Fitting a nanobody to a HicB family protein

The surface covered by this nanobody ran across the strands of a HicB family protein from the Terrabacteria group, over neighbouring loops and onto a helix. It mixed acidic and polar side chains with hydrophobic ones and the occasional lysine. All the structures and binding outcomes here were computed predictions, not measurements.

The target sequence: MLTYKGYHAKVSFDEEDGLFVGEVFGINDSLNFHGRSVDELTASFHDCIDNYLDACAKFHKNPDKEFKGSFNIRIPSDLHRRLALEATRKNLSLNQFIKNTLSQAVPERAQV

The starting nanobody: EVQLVESGGGLVQAGGSLRLSCVASGIDVSRAYLAWYRQPPGNERDWVATIGYIKPYYADSVKGRFTVSRDNAKNTLYLQMNSLEPEDTATYYCWDQRTQIWGQGTLVTVSS

In silico complex, binder last:
């Protein structure tokens, strides 16, 4: 996973075109890049982010921030009901219960 | 100079279909990362779909209903919108990642 100026990108290999393809994740805006080698891909990533930030500044747009802590999911209605009932049983809001459950599923890598 | 011109917007009933076009000048659609965004009334622009070098990809809210494609001979990007819902009402913009240029937008109104 590539990192630059607080942005992260996923990399995959496109077998049909013989290219590495990158996609910035954790933001709402769609940012992509590619390269034929690790060096070219890394340079393309840096150029992609630099160009995005420059354009945001030029157009007075606040750059989309990585990982806002809010996202939407679609779940079966029965699961939604069960989550709501369990949150109430535990004297938690639905959001608090879901947040606690997700934190347990994806624990912090290091304590300190 | 780079220009993007959207067309094909209009009034459509819920459940209907509409195809938007984005004609590009000054960029080669076949070698570009291009995206559709939409701005619902009174809201910020939201990403809809992206097409680049490999497969297109979509926001969860439109997945399975919208299809992005391009016609390289006409240097044109398309957005096929099916099973339209009132929440799809927005001004739709095409966008080129490299140049950060936006089109002027085309209004889509979905009535119930």
């Amino acid at each position: 996973m590539l990192t630059y100026k607080g942005y992260h990108a996923k990399v995959s290999f496109d077998e049909e075109d013989g290219l590495f393809v990158g996609e910035v994740f954790g933001i709402n805006d769609s940012l992509n890049f590619h390269g034929r080698s690790v060096d070219e891909l890394t340079a393309s990533f840096h150029d992609c982010i630099d160009n995005y930030l420059d354009a945001c500044a030029k157009f007075h747009k606040n750059p989309d921030k990585e990982f806002k802590g809010s996202f939407n999911i679609r779940i079966p209605s029965d699961l939604h009901r069960r989550l709501a009932l369990e949150a109430t049983r535990k004297n938690l809001s639905l959001n608090q219960f879901i947040k606690n459950t997700l934190s347990q599923a994806v624990p912090e890598r290091a304590q300190v | 100079e780079v220009q993007l011109v959207e067309s094909g917007g209009g009034l459509v009933q819920a459940g209907g279909s509409l195809r938007l076009s984005c004609v590009a000048s000054g960029i080669d659609v076949s070698r570009a990362y291009l995206a559709w965004y939409r701005q619902p009334p009174g809201n910020e622009r939201d990403w809809v779909a992206t097409i680049g070098y490999i497969k297109p990809y979509y926001a969860d809210s439109v997945k399975g209903r919208f299809t992005v494609s391009r016609d390289n001979a006409k240097n044109t990007l398309y957005l096929q919108m099916n099973s339209l819902e009132p929440e799809d009402t927005a001004t739709y913009y095409c966008w080129d990642q490299r140049t950060q240029i936006w089109g002027q937008g085309t209004l889509v109104t979905v009535s119930s």

Residues are numbered sequentially along each chain, without an antibody numbering scheme. Each variant was made from, and compared with, the best design so far, called the parent. The starting nanobody had no reliable pose on the target, so its contacts were unknown.

The first swap was tyrosine 33 to phenylalanine, removing a hydroxyl in CDR1, the first of the nanobody's binding loops. The variant ranked lower. Its pose was also uncertain, leaving no contacts to explain why.

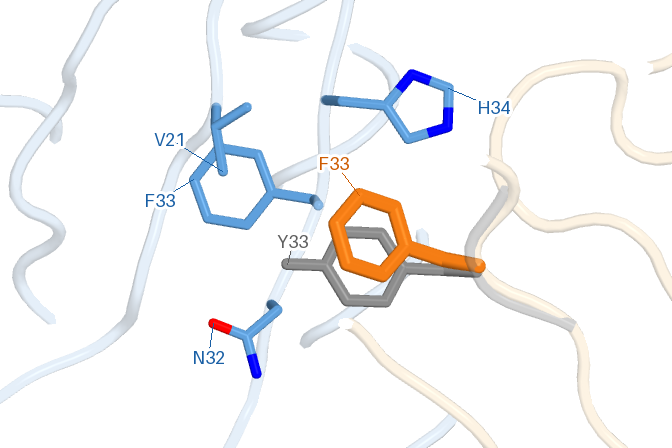
Tyrosine 33 to phenylalanine near target Val21, Asn32, Phe33 and His34, with the old side chain gray, the new one orange and the target's residues blue. Dashes in these pictures mark polar contacts in a single prediction; a bond that most other predictions lack is treated as absent in the text.

In CDR2, tyrosine 53 to aspartate replaced an aromatic ring with a short acid. This was predicted to weaken binding, again without a dependable pose.

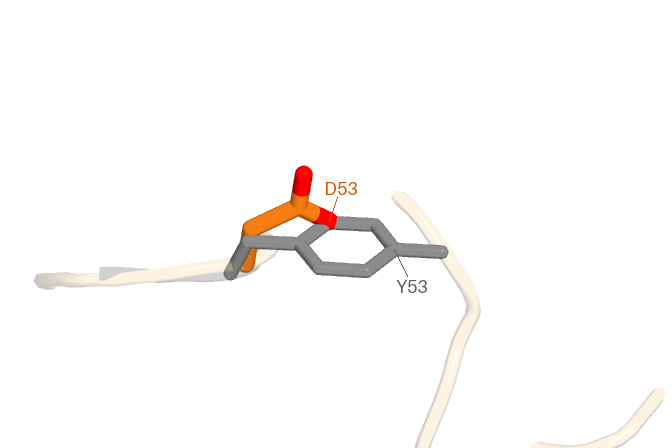
Tyrosine 53 to aspartate, with no target residue close enough to draw.

In CDR3, arginine 98 to leucine exchanged a positive charge for a hydrophobic branch. It ranked below the parent, and the model still could not place the binder.

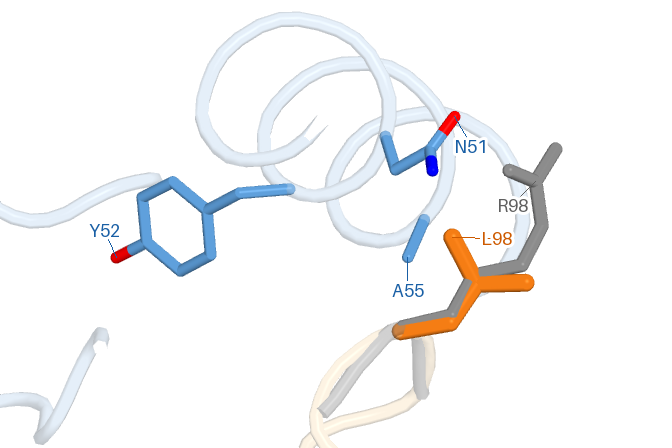
Arginine 98 to leucine near target Asn51, Tyr52 and Ala55.

Tyrosine 53 to asparagine offered a small, neutral amide. Predicted binding weakened, with the pose unresolved. Since both aspartate and asparagine fell short, losing the ring may have mattered more than charge.

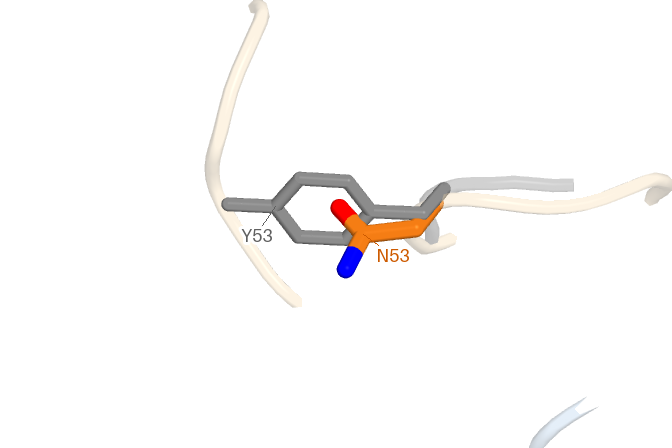
Tyrosine 53 to asparagine, with no target residue within drawing range.

Tyrosine 33 to arginine put a flexible, positive side chain in CDR1. This variant ranked lower, and no trustworthy structure emerged to suggest a cause.

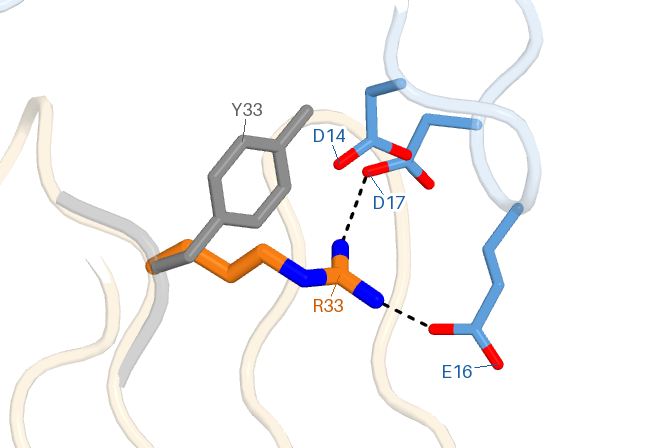
Tyrosine 33 to arginine near target Asp14, Glu16 and Asp17.

Glutamine 100 to asparagine shortened a CDR3 side chain by one carbon. The swap was predicted to strengthen binding, and the variant became the parent. A credible pose now appeared, with Asn100 resting against Asn51 on the target's helix and hydrogen bonding to its Asp54. The shorter amide may have fitted that spot better, although glutamine's contacts were unavailable for comparison.

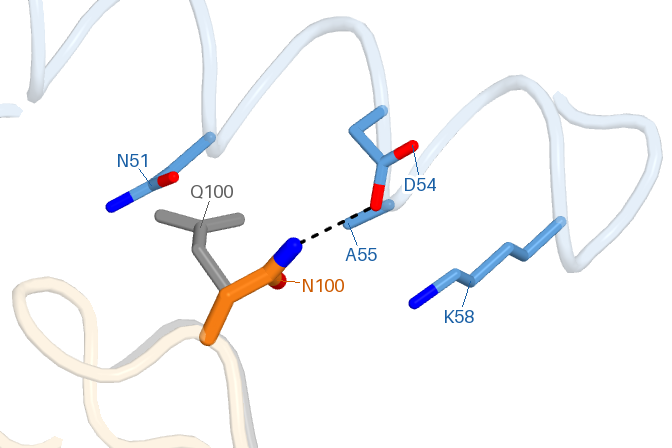
Glutamine 100 to asparagine beside target Asn51, Asp54, Ala55 and Lys58.

Next, asparagine 100 to aspartate changed the amide that touched target Asn51 and Asp54 into an acid. The variant ranked lower. Asp100 still met Asn51 and formed a salt bridge with target Lys58, but its negative charge sat close to that of Asp54. Repulsion in place of a hydrogen bond probably outweighed the new bridge. Elsewhere, binder Ile54 reached target Val21, while binder Glu44 left target Lys61.

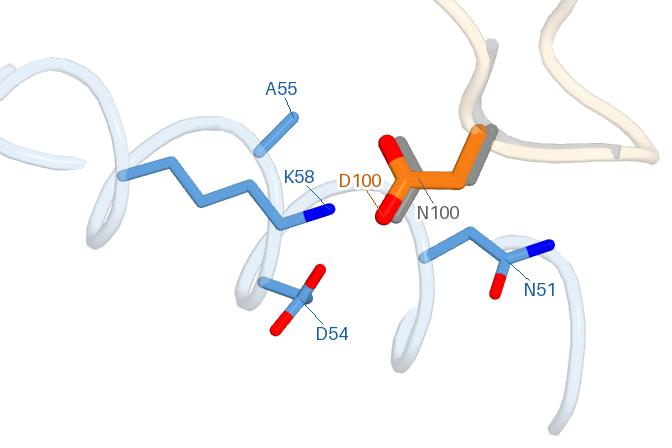
Asparagine 100 to aspartate beside target Asn51, Asp54, Ala55 and Lys58.

Tyrosine 57 to serine removed a CDR2 ring that lay against the target's Glu23 and Ser30. The ranking hardly moved, and the parent was kept. Serine hydrogen bonded to target Ser30, and binder Ile54 picked up target Asn32. Those gains may have made up for a ring that contributed little.

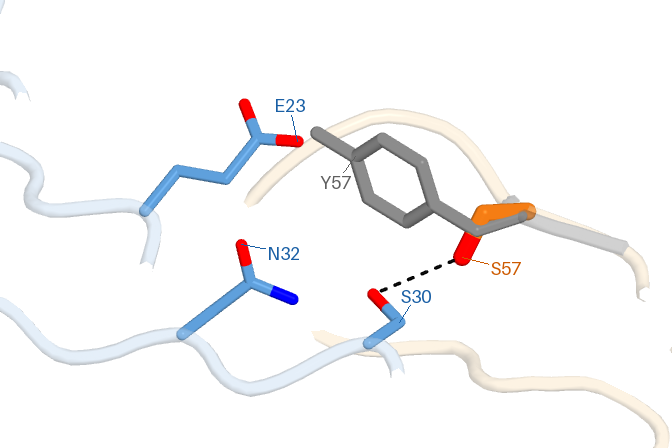
Tyrosine 57 to serine near target Glu23, Ser30 and Asn32.

Tyrosine 57 to tryptophan enlarged that same ring beside target Glu23 and Ser30. Binding was predicted to weaken. Tryptophan lay against target Asn32 instead, and binder Trp95 lost touch with target Ala55, suggesting that the extra bulk shifted the fit.

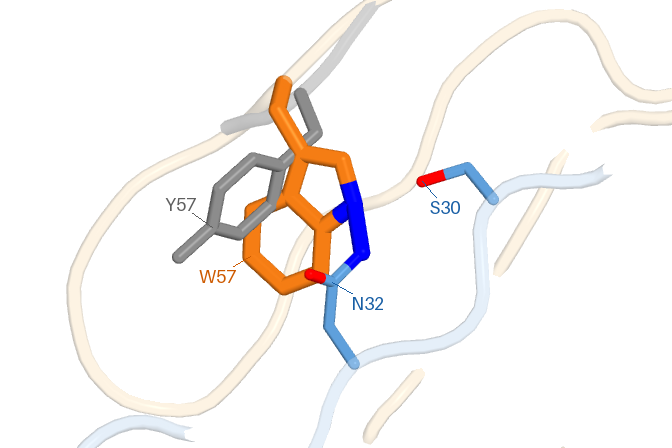
Tyrosine 57 to tryptophan near target Ser30 and Asn32.

Tyrosine 57 to arginine brought a positive charge to the contact with target Glu23 and Ser30. This variant ranked higher and took over as the parent. Arg57 stayed against Ser30 and made a salt bridge with Glu23, a pairing that tyrosine, serine and tryptophan could not offer and the likely source of the gain. Binder Thr50 also hydrogen bonded to the backbone of target Ser30, and binder Ile54 settled against target Glu23 and Asn32.

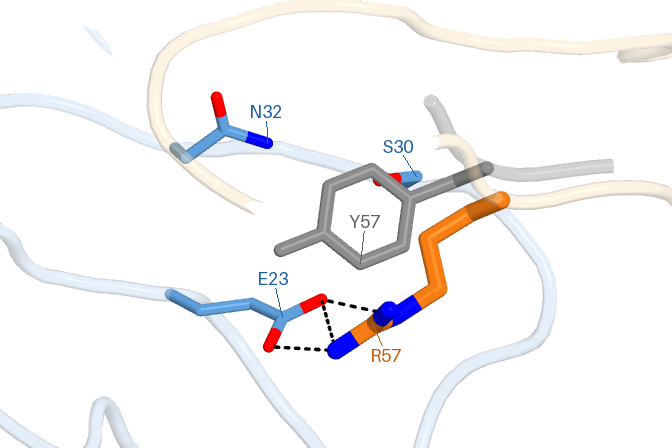
Tyrosine 57 to arginine near target Glu23, Ser30 and Asn32.

Two swaps then came together, arginine 31 to tyrosine in CDR1 and isoleucine 54 to lysine in CDR2. Arg31 had no lasting target contact, while Ile54 touched target Glu23 and Asn32. The pair was predicted to strengthen binding, and both were carried forward. Lys54 formed salt bridges with the target's Asp14, Glu16 and Asp17, while Tyr31 found no steady partner and binder Thr50 lost its bond to the target's backbone. A lysine in an acidic cluster was a plausible explanation, but neither swap was tested alone, so the credit belonged to the pair.

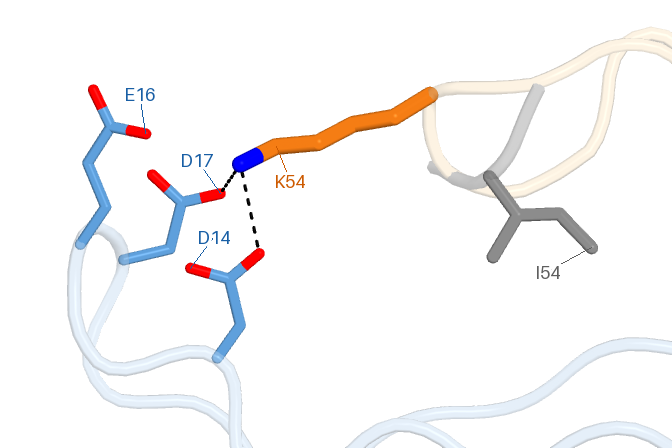
Isoleucine 54 to lysine beside target Asp14, Glu16 and Asp17.

Another variant combined serine 30 to glutamine in CDR1 with arginine 98 to isoleucine. The binder's Ser30 made no steady contact, and Arg98 bonded to target Asn51 through its own backbone. The variant ranked level with the parent and was not adopted. Gln30 found no partner, Ile98 kept the backbone bond, and binder Gln97 gained contact with target Asn32. A backbone bond needs no particular side chain, which could explain the tolerance here, though not leucine's earlier poor showing.

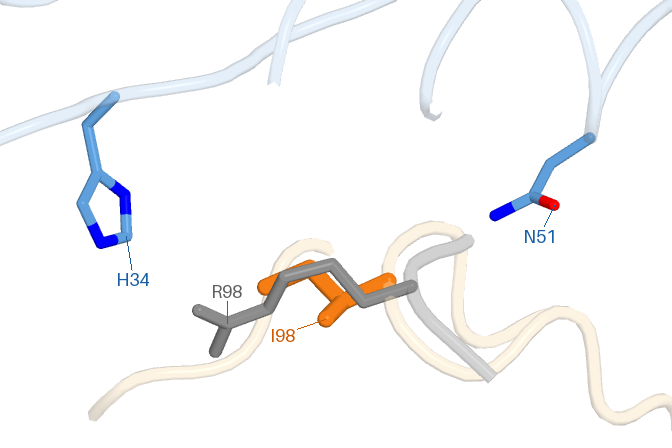
Arginine 98 to isoleucine near target His34 and Asn51.

Tyrosine 53 to leucine altered a residue that, in this parent, hydrogen bonded to target Asp14 and Asp17 and packed against Asp14, Leu19 and Val21. Predicted binding weakened. Leucine touched only target His34, and the binder's neighbouring Lys54 lost its bridge to target Glu16 while gaining contact with Val21. Tyrosine apparently suited this mixed patch by offering both a ring and a hydroxyl, a combination that leucine, aspartate and asparagine all lacked.

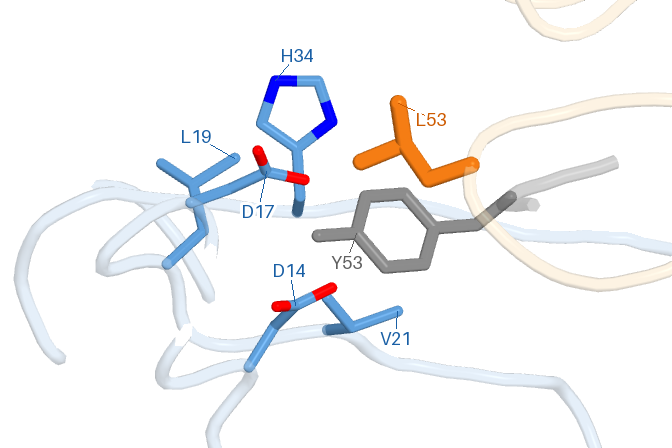
Tyrosine 53 to leucine among target Asp14, Asp17, Leu19, Val21 and His34.

Tryptophan 95 to aspartate replaced a large CDR3 ring that nestled against target Leu31, Tyr52 and Ala55. The variant ranked far lower and no longer had a reliable pose. A small acid was probably unable to cover that hydrophobic surface, and would have been costly to bury there.

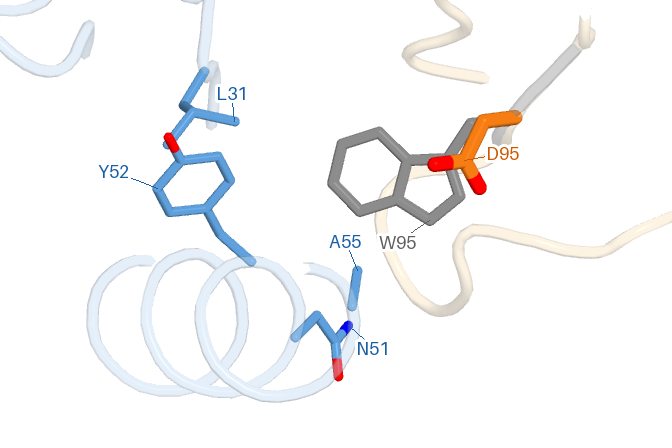
Tryptophan 95 to aspartate, overlaid on the parent's pose near target Leu31, Asn51, Tyr52 and Ala55.

Tyrosine 53 to lysine was paired with tryptophan 95 to phenylalanine. The tyrosine had met target Asp14, Asp17, Leu19 and Val21, and the tryptophan Leu31, Tyr52 and Ala55. Together the swaps were predicted to weaken binding greatly, and the pose became uncertain. Disturbing both aromatic anchors may have been too much, but the blame could not be divided between them.

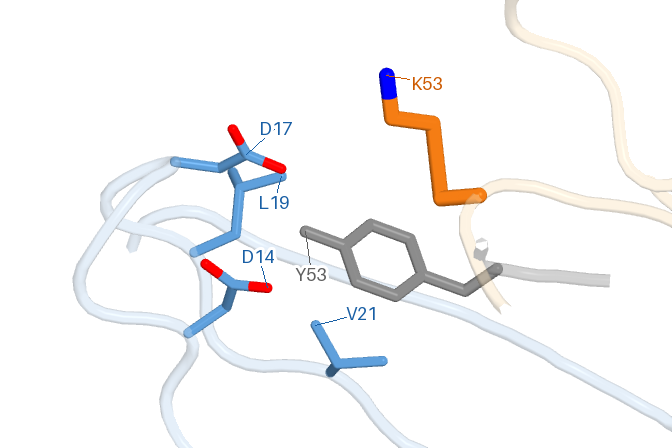
Tyrosine 53 to lysine, overlaid on the parent's pose near target Asp14, Asp17, Leu19 and Val21.

Serine 30 to glutamine was then tried alone, at a binder position with no regular target contact. Predicted binding was essentially unchanged, and the parent stayed. Although binder Gln97 now touched target Cys48, Gln30 itself engaged nothing, as expected for a position outside the interface.

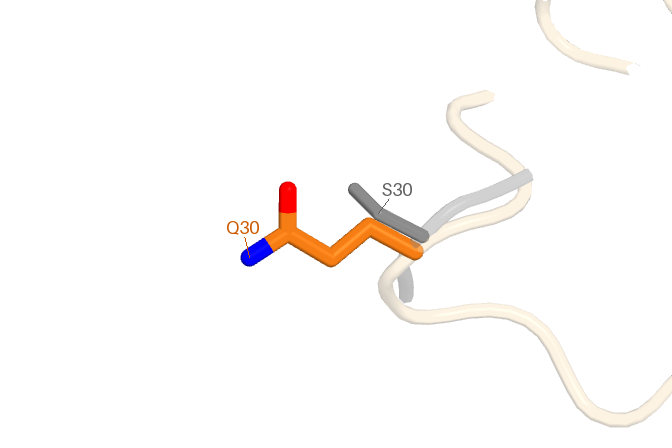
Serine 30 to glutamine, with no target residue near enough to show.

Tyrosine 33 to phenylalanine returned in the current parent, where the tyrosine lay against target Asn32, Phe33 and His34 and hydrogen bonded to His34. It ranked about the same and was not kept. The new ring preserved the packing without the hydrogen bond. Binder Thr50 and Gln97 gained bonds to the backbone of target Ser30, while binder Trp95 lost target Ala55. The hydroxyl seemed dispensable here, although the same swap had ranked lower in the starting design, so its effect appeared to depend on context.

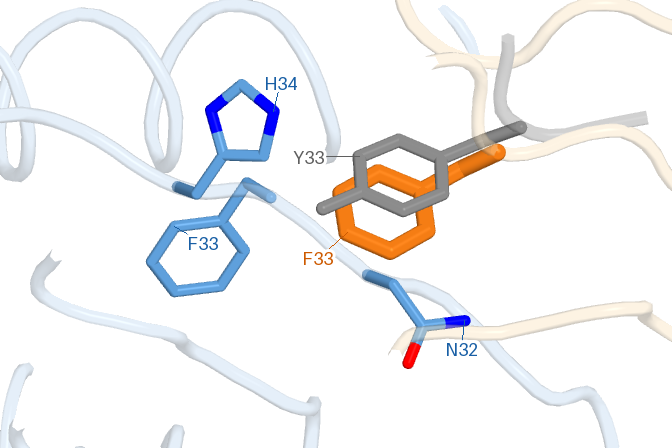
Tyrosine 33 to phenylalanine against target Asn32, Phe33 and His34.

Arginine 98 to tyrosine was combined with asparagine 100 to aspartate. Both old residues touched target Asn51, and Asn100 also bonded to target Asp54. This variant ranked far below the parent. Tyr98 kept its backbone bond, packed against target Phe33 and hydrogen bonded to the backbone of target His34. Asp100 remained against Asn51 and again sat near Asp54, now without the Lys58 bridge. Repulsion probably contributed, since aspartate alone had hurt an earlier parent, but the tyrosine's share was unknown.

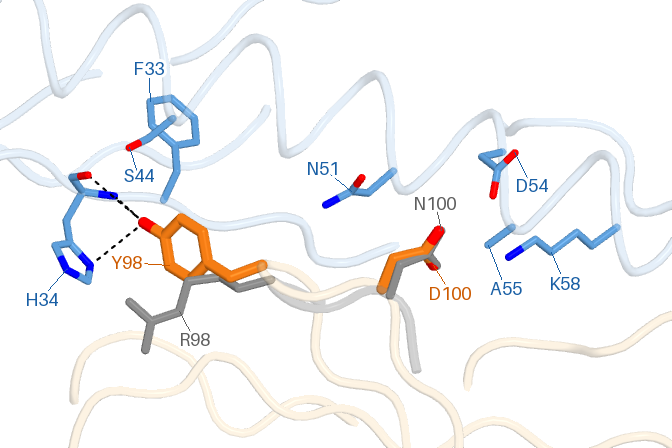
Arginine 98 to tyrosine and asparagine 100 to aspartate near target Phe33, His34, Ser44, Asn51, Asp54, Ala55 and Lys58.

Arginine 57 to tryptophan replaced the residue that bridged to target Glu23 and leaned on target Ser30. A large weakening of binding was predicted. Tryptophan touched both residues, and binder Glu44 gained a hydrogen bond to target Asn62, but the salt bridge was gone. As in the earlier swaps here, charge seemed to count for more than bulk.

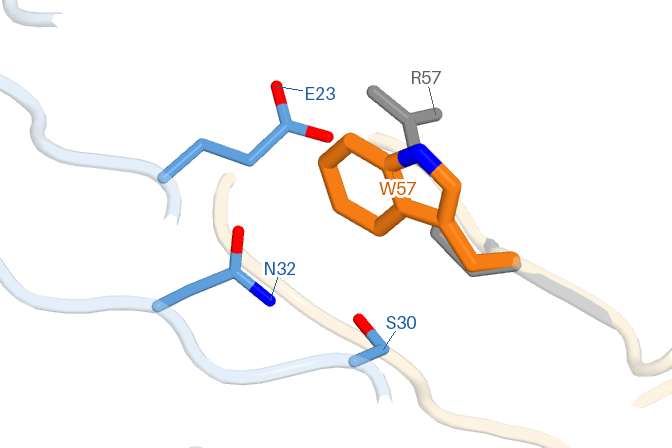
Arginine 57 to tryptophan near target Glu23, Ser30 and Asn32.

The best design overall therefore carried glutamine 100 to asparagine, tyrosine 57 to arginine, arginine 31 to tyrosine and isoleucine 54 to lysine. It ranked far higher than the start, with moderate confidence in its predicted interface.

Its sequence: EVQLVESGGGLVQAGGSLRLSCVASGIDVSYAYLAWYRQPPGNERDWVATIGYKKPRYADSVKGRFTVSRDNAKNTLYLQMNSLEPEDTATYYCWDQRTNIWGQGTLVTVSS

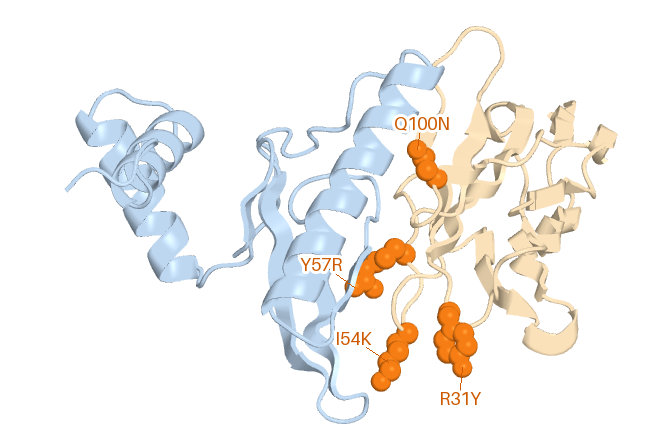
The final complex, with the target pale blue, the binder pale orange and the side chains that differ from the start as orange spheres.

The predictions favored a binder that met this target's acidic strands and loop with positive charge. That meant arginine at 57 opposite target Glu23 and, with the caveat that it arrived alongside binder Tyr31, lysine at 54 beside target Asp14, Glu16 and Asp17. They also favored tyrosine at 53, spanning the target's aspartates, Leu19 and Val21, and tryptophan at 95, covering Leu31, Tyr52 and Ala55. Position 100 did best with a short, neutral amide facing target Asp54, and position 33 with an aromatic ring along target Asn32 to His34. Binder position 30 tolerated change.

The nanobody's framework completed the modelled interface, though it was never varied. Its Tyr37 and Trp47 lay on the target's loop around Asp29, its residues 44 to 46 met the stretch from Phe59 to Asn62, and its Trp102 rested on Ala55 and Phe59. The computed results argued against an acid at binder position 95 or 100, tryptophan at 57, and giving up the tyrosine at 53.